# Mutating a minibinder against a SpoU-type methyltransferase

The target was a SpoU-type tRNA/rRNA methyltransferase domain-containing protein from Candidatus Roizmanbacteria, possibly just one domain of it.

Target sequence: MSFARTLRKGAVEKGTITQQNKFVLILDNVYDTFNVGGMYRVADAAGIQKIYHCGDTPLPIEKNVVNNKIARASVGLYQYISWEHQNDTEQLIRMLKQQGFTIIALEQDARSIPFDQYTPTNSPIALIAGNETFGIDKQVVNKADVVVELPMFGINKSVNVVVATGIVAYYIRRSLNHGM

Starting minibinder, 94 residues: DDDDDDDDEPLSDDELDEFLEQYYEALKGGAEAAVAIWKYADLNEELRQAGLDKIVNLGRLASLFSDDDATRSDFRNAASSFERAAEEFDRELQ

A model of the two together, with the target as the first chain:
């Protein structure tokens, strides 16, 4: 509630964002509105400039109607962080690669490495978070340049997707700042 | 009467907003903990375990916002578990 009145300390200033520092988030069929809204909190914390809502991922605003659950979960951040809808995640990946983005998928996969073994370059980065139950479709994972995972040491099940994305996004942001 | 402040009831809108703010602040701390865990993972088993506990409990709390059946008691218990894990992590980090 009071967040909307609070100016974000250390928020990315419009004039400080460059193509080299661009960091975007792709939500690939993330269905739960509280998870979708929580991704805006991740974006704020990690300095992510844009969130793509892909496939059937709910939108903050549809036909001029605000999704109140997303608005609440995001603490209104959907008003400050750019977003857009894209029907086809694979098409979006192709477009972003043509713009020079490195595509990182957060998923357990045969190609995955622990997230902290990946060293980001100065290229723009797009991080993909997937469905709460089914993860990211295999064909989307196959199109990622890098696949990263949280090491769970074989005991625990998956961590909530917002928490997992936040950890990886913050690591990427910290690594980019050091790489500058 | 048990109906006043009943632990089996859903959160009010104001209570939900309070837990969402707590979760937001905790998410930032969880990301920092994860970075610390991986930076020091080979050096301090206790720190690694405490950090993983913090992350798991944060995920548990996060999942309650998606649970239409979650009660006031569920949120209080998850928040307490996260706070204990966060305190242990802070203790190990020093």

The site combined a largely hydrophobic helical face (V162, V163, I167, Y170, Y171) with neighboring helical residues (F34, R72, F115) and loops carrying D32, M152, F153 and N160. The binder met it with helices 2 and 3. All structures and binding effects here came from computation, not measurement. Each mutant was made from, and compared with, the best design so far, called the incumbent. Mutated positions always refer to the binder.

## 1. Position 65

The first mutation was F to L at position 65, in helix 3, where the ring had rested against target F34. It presumably made the binder inferior to the incumbent. No reliable pose emerged, which suggested that a smaller aliphatic side chain could not replace the ring-to-ring contact.

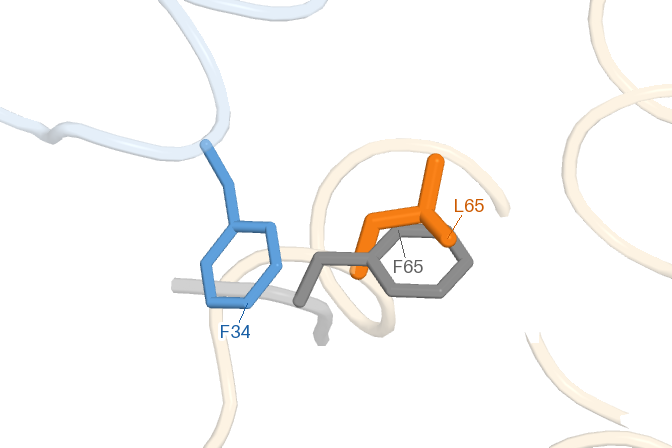
F to L at position 65 beside target F34, with the old side chain gray, the new one orange and target residues blue. These views use one predicted model apiece and draw its polar contacts as dashes; some don't hold up in repeat predictions, and the text doesn't count them.

## 2. Position 13

D to Y at position 13, in helix 2, replaced a residue that lay against target R72 and formed a salt bridge with it. The mutant was predicted to bind worse and could not be placed with confidence. Losing the negative charge beside the arginine was a likely cause.

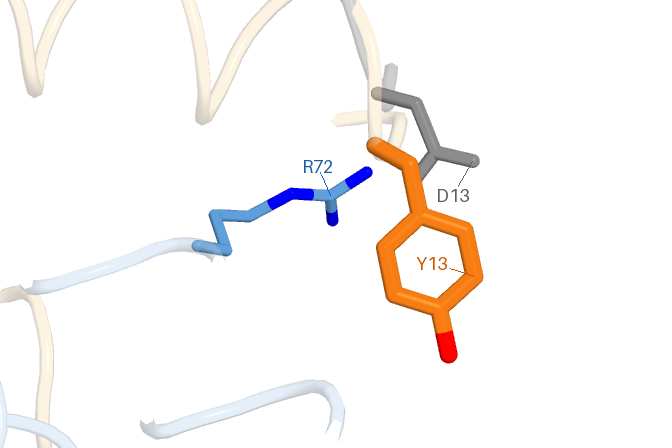
D to Y at position 13 near target R72, with the mutant laid onto the earlier design's pose.

## 3. Positions 31 and 38

Helix 2 received A to F at position 31 and W to A at position 38. A31 had touched target Y170, and W38 had covered target F115, D116 and P151. In the model, the pair seemed binding-neutral, so the incumbent stayed.

F31 reached target G166, I167 and Y170, A38 kept only D116, and binder I37 picked up target M152. Gains and losses may have cancelled, or neither mutation mattered much.

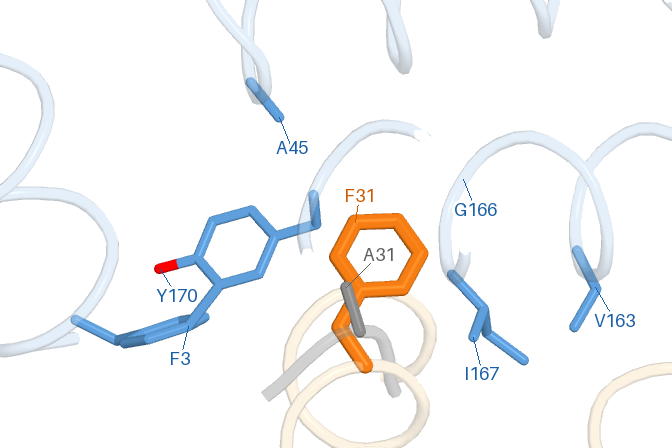
A to F at position 31 among target residues including G166, I167 and Y170.

## 4. Positions 55 and 65

This mutant combined I to V at position 55 with F to Q at position 65, whose original side chains had contacted target I167 and F34, respectively. The pair was expected to weaken binding greatly. It gave no dependable pose. Putting a polar amide in place of the ring was a plausible cause, though the valine's share could not be separated.

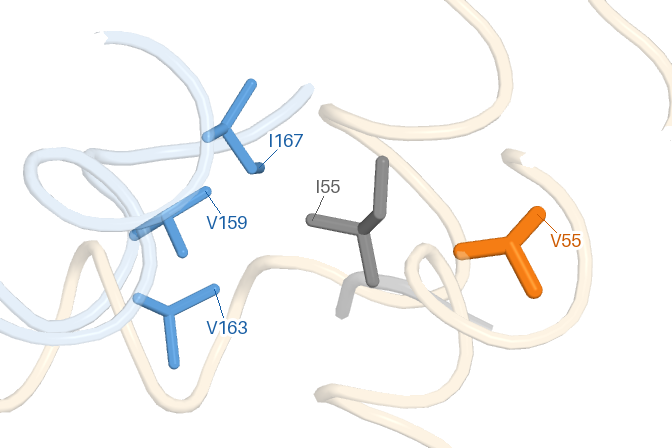
I to V at position 55 near target V159, V163 and I167, with the mutant laid onto the earlier design's pose.

## 5. Positions 35 and 65

V to I at position 35 came with F to A at position 65. V35 had sat against target Y170 and Y171, and F65 against target F34. For target binding, the mutant was presumably inferior to the incumbent. Its placement was uncertain, as with both earlier replacements of F65, which cast more suspicion on the missing ring than on the isoleucine.

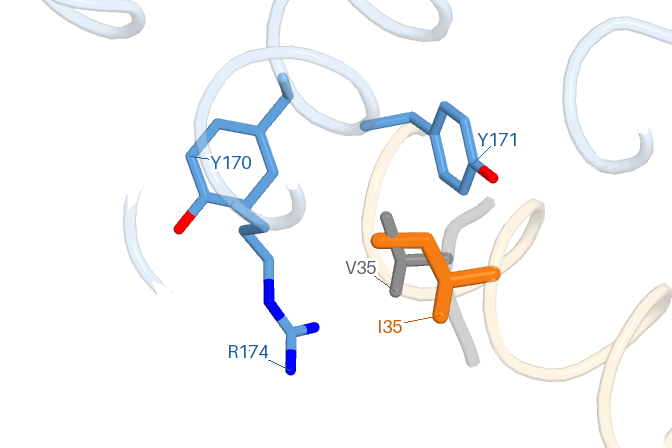
V to I at position 35 beside target Y170, Y171 and R174.

## 6. Position 23

Y to F at position 23 removed the hydroxyl from a helix 2 residue that had only grazed target V162 and V163. This was predicted to make the binder bind far better, and the mutant became the incumbent.

F23 settled against both valines and target F34. Binder W38 added target L150 and a hydrogen bond to the P151 backbone, and binder A41 reached target F153, while binder V35 lost target Y170. The hydroxyl had probably been awkward to bury on this hydrophobic patch, and without it the helix could seat better.

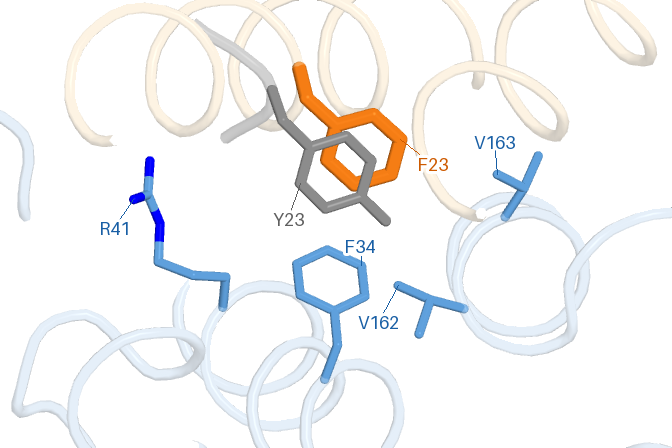
Y to F at position 23 among target F34, R41, V162 and V163.

## 7. Positions 17, 27, 65 and 66

The mutations were D to E at position 17, L to W at position 27, F to Y at position 65 and S to L at position 66. D17 had formed a salt bridge with target R72, L27 and F65 had touched target V163 and F34, and S66 had hydrogen-bonded to target D32.

The set seemed to hurt modelled binding badly, and no trustworthy pose was found. Crowding by tryptophan or loss of the serine's hydrogen bond could have contributed, but no mutation was isolated.

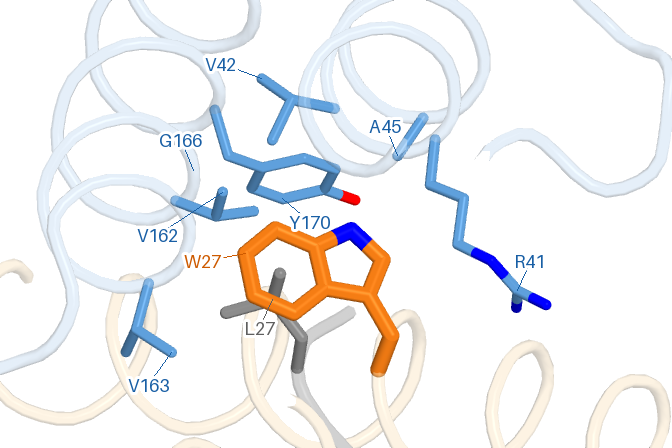
L to W at position 27 among target residues including V42, V162, V163 and Y170.

## 8. Positions 20, 23, 31 and 38

Helix 2 took L to V at position 20, F to M at position 23, A to I at position 31 and W to F at position 38. On the target, L20 had contacted F34 and R72, F23 the patch of F34, V162 and V163, and A31 both I167 and Y170. W38 had spanned target F115, L150, P151 and F153, hydrogen-bonding to the P151 backbone.

These mutations were expected to weaken binding sharply. With no credible pose, the cause stayed open, though losing the F23 ring was one candidate.

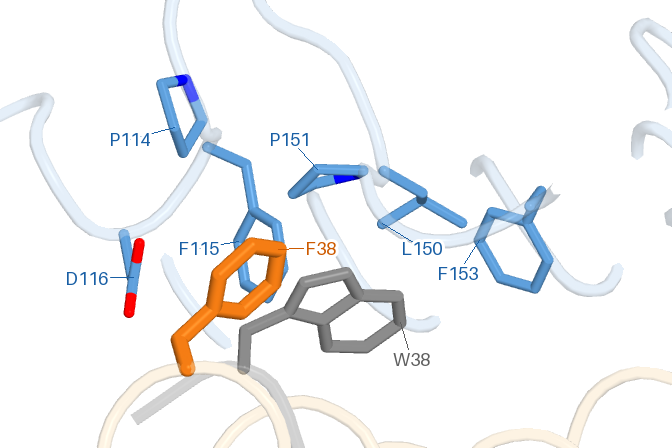
W to F at position 38 near target F115, D116, L150, P151 and F153.

## 9. Positions 59 and 63

G to S at position 59 and S to N at position 63 lay a turn apart on helix 3. Both old residues had just brushed target N160, and G59 also V163. The pair presumably made the binder superior to the incumbent, and both mutations were carried forward.

S59 met target V159 and hydrogen-bonded to the N160 backbone, while N63 also hydrogen-bonded to N160. Slightly longer polar side chains apparently bridged the gap to this loop, though neither could be credited alone.

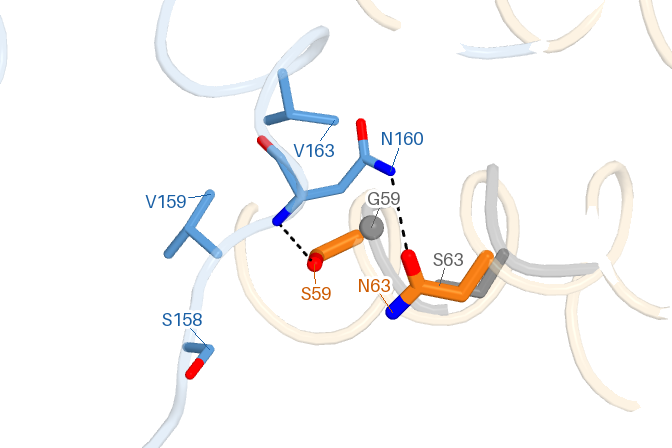
G to S at position 59 and S to N at position 63 beside target S158, V159, N160 and V163.

## 10. Positions 35, 38, 55 and 56

This mutant carried V to I at position 35, W to A at position 38, I to V at position 55 and V to A at position 56. V35 had held no steady contact, while W38 had touched target F115, D116, L150, P151 and F153, with a backbone hydrogen bond to P151. I55 had met target V159 and I167, and V56 had skimmed target M152, I155 and K157.

The mutant was predicted to bind better and became the incumbent, with all four mutations kept. I35 nestled against target F115, Y171 and R174, and A38 retained F115 and D116. V55 made only glancing contact, and A56 nothing steady. Binder L20 and A31 gained target R72 and I167, respectively.

Removing bulk may have let the longer I35 engage. The result also suggested that the F65 replacements, rather than I35 or V55, had driven the losses in mutants 4 and 5, although the background differed.

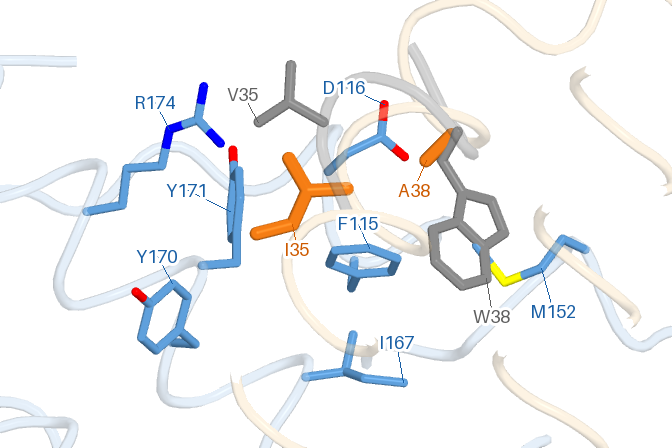
W to A at position 38 and V to I at position 35 near target F115, D116, Y171 and R174.

## 11. Position 39

K to E at position 39 reversed the charge of a helix 2 residue that had scarcely reached target D116. It seemed binding-neutral in the prediction and was not kept. E39 did form a salt bridge with target R174, but water may have competed for these charges, leaving little net gain.

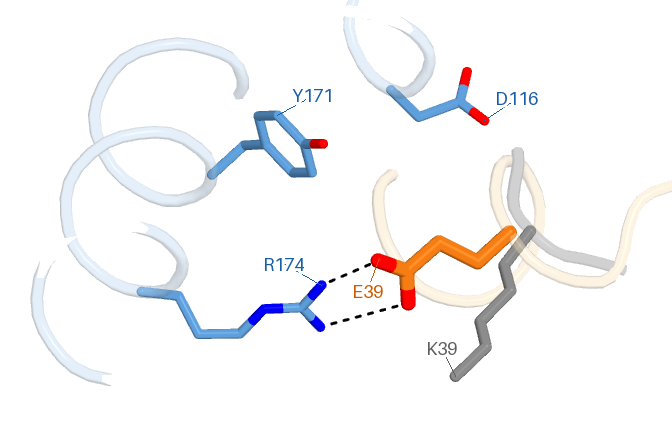
K to E at position 39 near target D116, Y171 and R174.

## 12. Positions 27, 37, 52 and 63

The mutations were L to Y at position 27, I to M at position 37, L to E at position 52 and N to L at position 63. On the target, L27 had touched V163, I37 had touched M152, L52 had covered M152 and F153, and N63 had hydrogen-bonded to N160. The combination was expected to weaken binding substantially.

Y27 added target V42, M37 shifted to P151, and E52 traded packing on F153 for backbone hydrogen bonds to F153 and G154. L63 touched N160 without a hydrogen bond. Binder V55 gained target V159 and I167, but binder F23 lost V162. Mismatched polarity and a displaced F23 may have outweighed the new contacts.

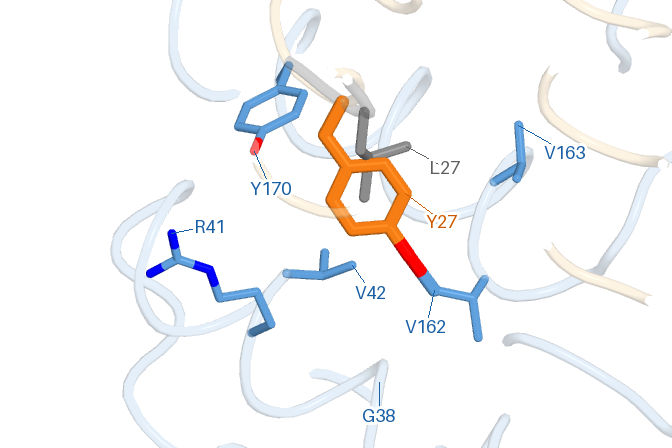
L to Y at position 27 among target residues including V42, V162 and V163.

## 13. Positions 17, 34, 58 and 62

This mutant joined D to E at position 17, A to G at position 34, L to F at position 58 and A to V at position 62. D17 had paired with target R72, while binder A34, L58 and A62 had touched target I167, V163 and N160, respectively. It was presumably a far poorer binder than the incumbent.

E17 lost the salt bridge, and G34 made only faint contact. F58 and V62 both met target V163, which binder F23 and L27 lost, while binder D13 no longer packed against target R72. Despite new contacts to target V42 and I167, the added bulk on helix 3 may have pushed helix 2 aside.

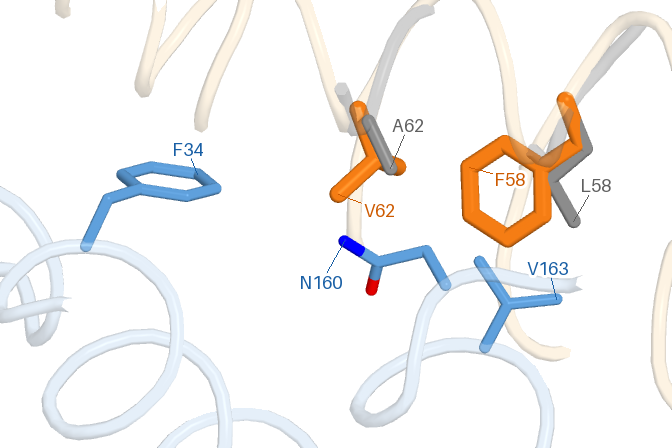
A to V at position 62 and L to F at position 58 near target F34, N160 and V163.

## 14. Position 82

F to L at position 82 altered a helix 4 residue with no steady target contact. The mutant was predicted to bind about the same, and the incumbent stayed. L82 also remained off the interface, which probably explained the result.

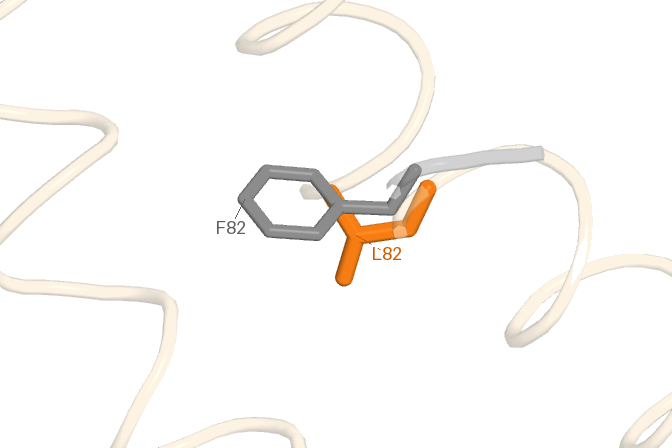
F to L at position 82, with no target residue close enough to be drawn.

## 15. Positions 13, 20, 32 and 63

The mutations were D to Q at position 13, L to Y at position 20, E to F at position 32 and N to Y at position 63. D13 and L20 had contacted target R72, D13 through a salt bridge. E32 had lacked a steady partner, and N63 had hydrogen-bonded to target N160.

The set seemed to hurt predicted binding severely, leaving the pose unresolved. Removing the charge at position 13 echoed mutant 2, but the three new rings could also have contributed.

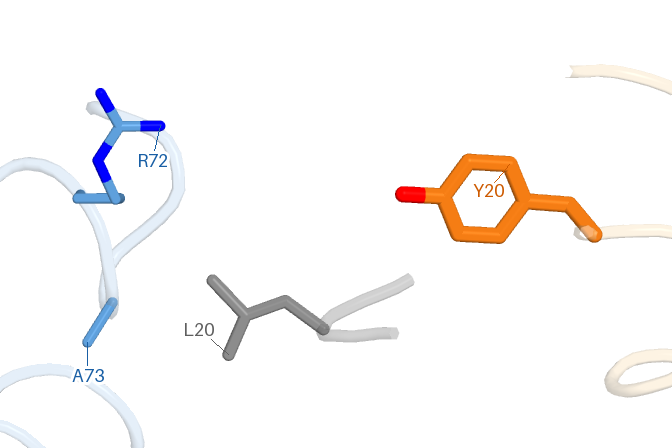
L to Y at position 20 near target R72 and A73, with the mutant laid onto the earlier design's pose.

## The best design and what the target wanted

Mutant 10 was the best overall, with a confidently modelled interface and far better predicted binding than the start. It carried F23, I35, A38, V55, A56, S59 and N63.

Final sequence: DDDDDDDDEPLSDDELDEFLEQFYEALKGGAEAAIAIAKYADLNEELRQAGLDKVANLSRLANLFSDDDATRSDFRNAASSFERAAEEFDRELQ

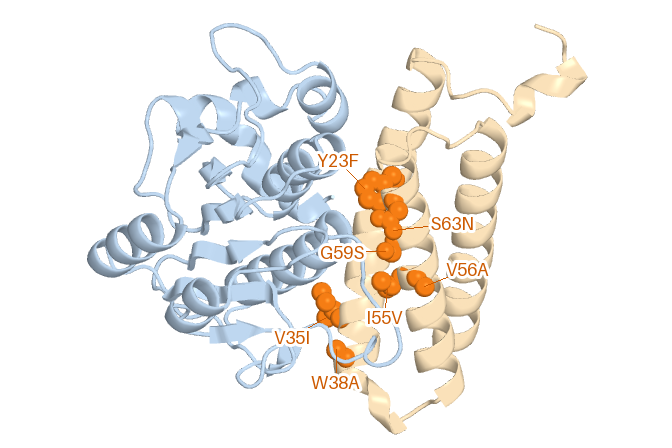
The final complex, with the target pale blue, the binder pale orange and side chains that differ from the start as orange spheres.

The predictions favored phenylalanine at binder position 23, against target V162 and V163, and at 65, against target F34, with aspartate at 13 facing target R72. Single mutations supported each of these choices.

Evidence from combined mutations favored aspartate at binder position 17, also facing target R72, and small hydrogen-bonding side chains at 59, 63 and 66, facing target N160 and D32. It also favored moderate aliphatic residues at 27 and 58 around target V163, leucine at 52 on the M152 and F153 loop, and isoleucine at 35 alongside alanine at 38 near target F115.

The predictions argued against a hydroxyl on the ring at 23, replacing F65, removing the charge at 13 and, less certainly, adding bulk around target V163. A new salt bridge or extra contacts did not by themselves improve predicted binding.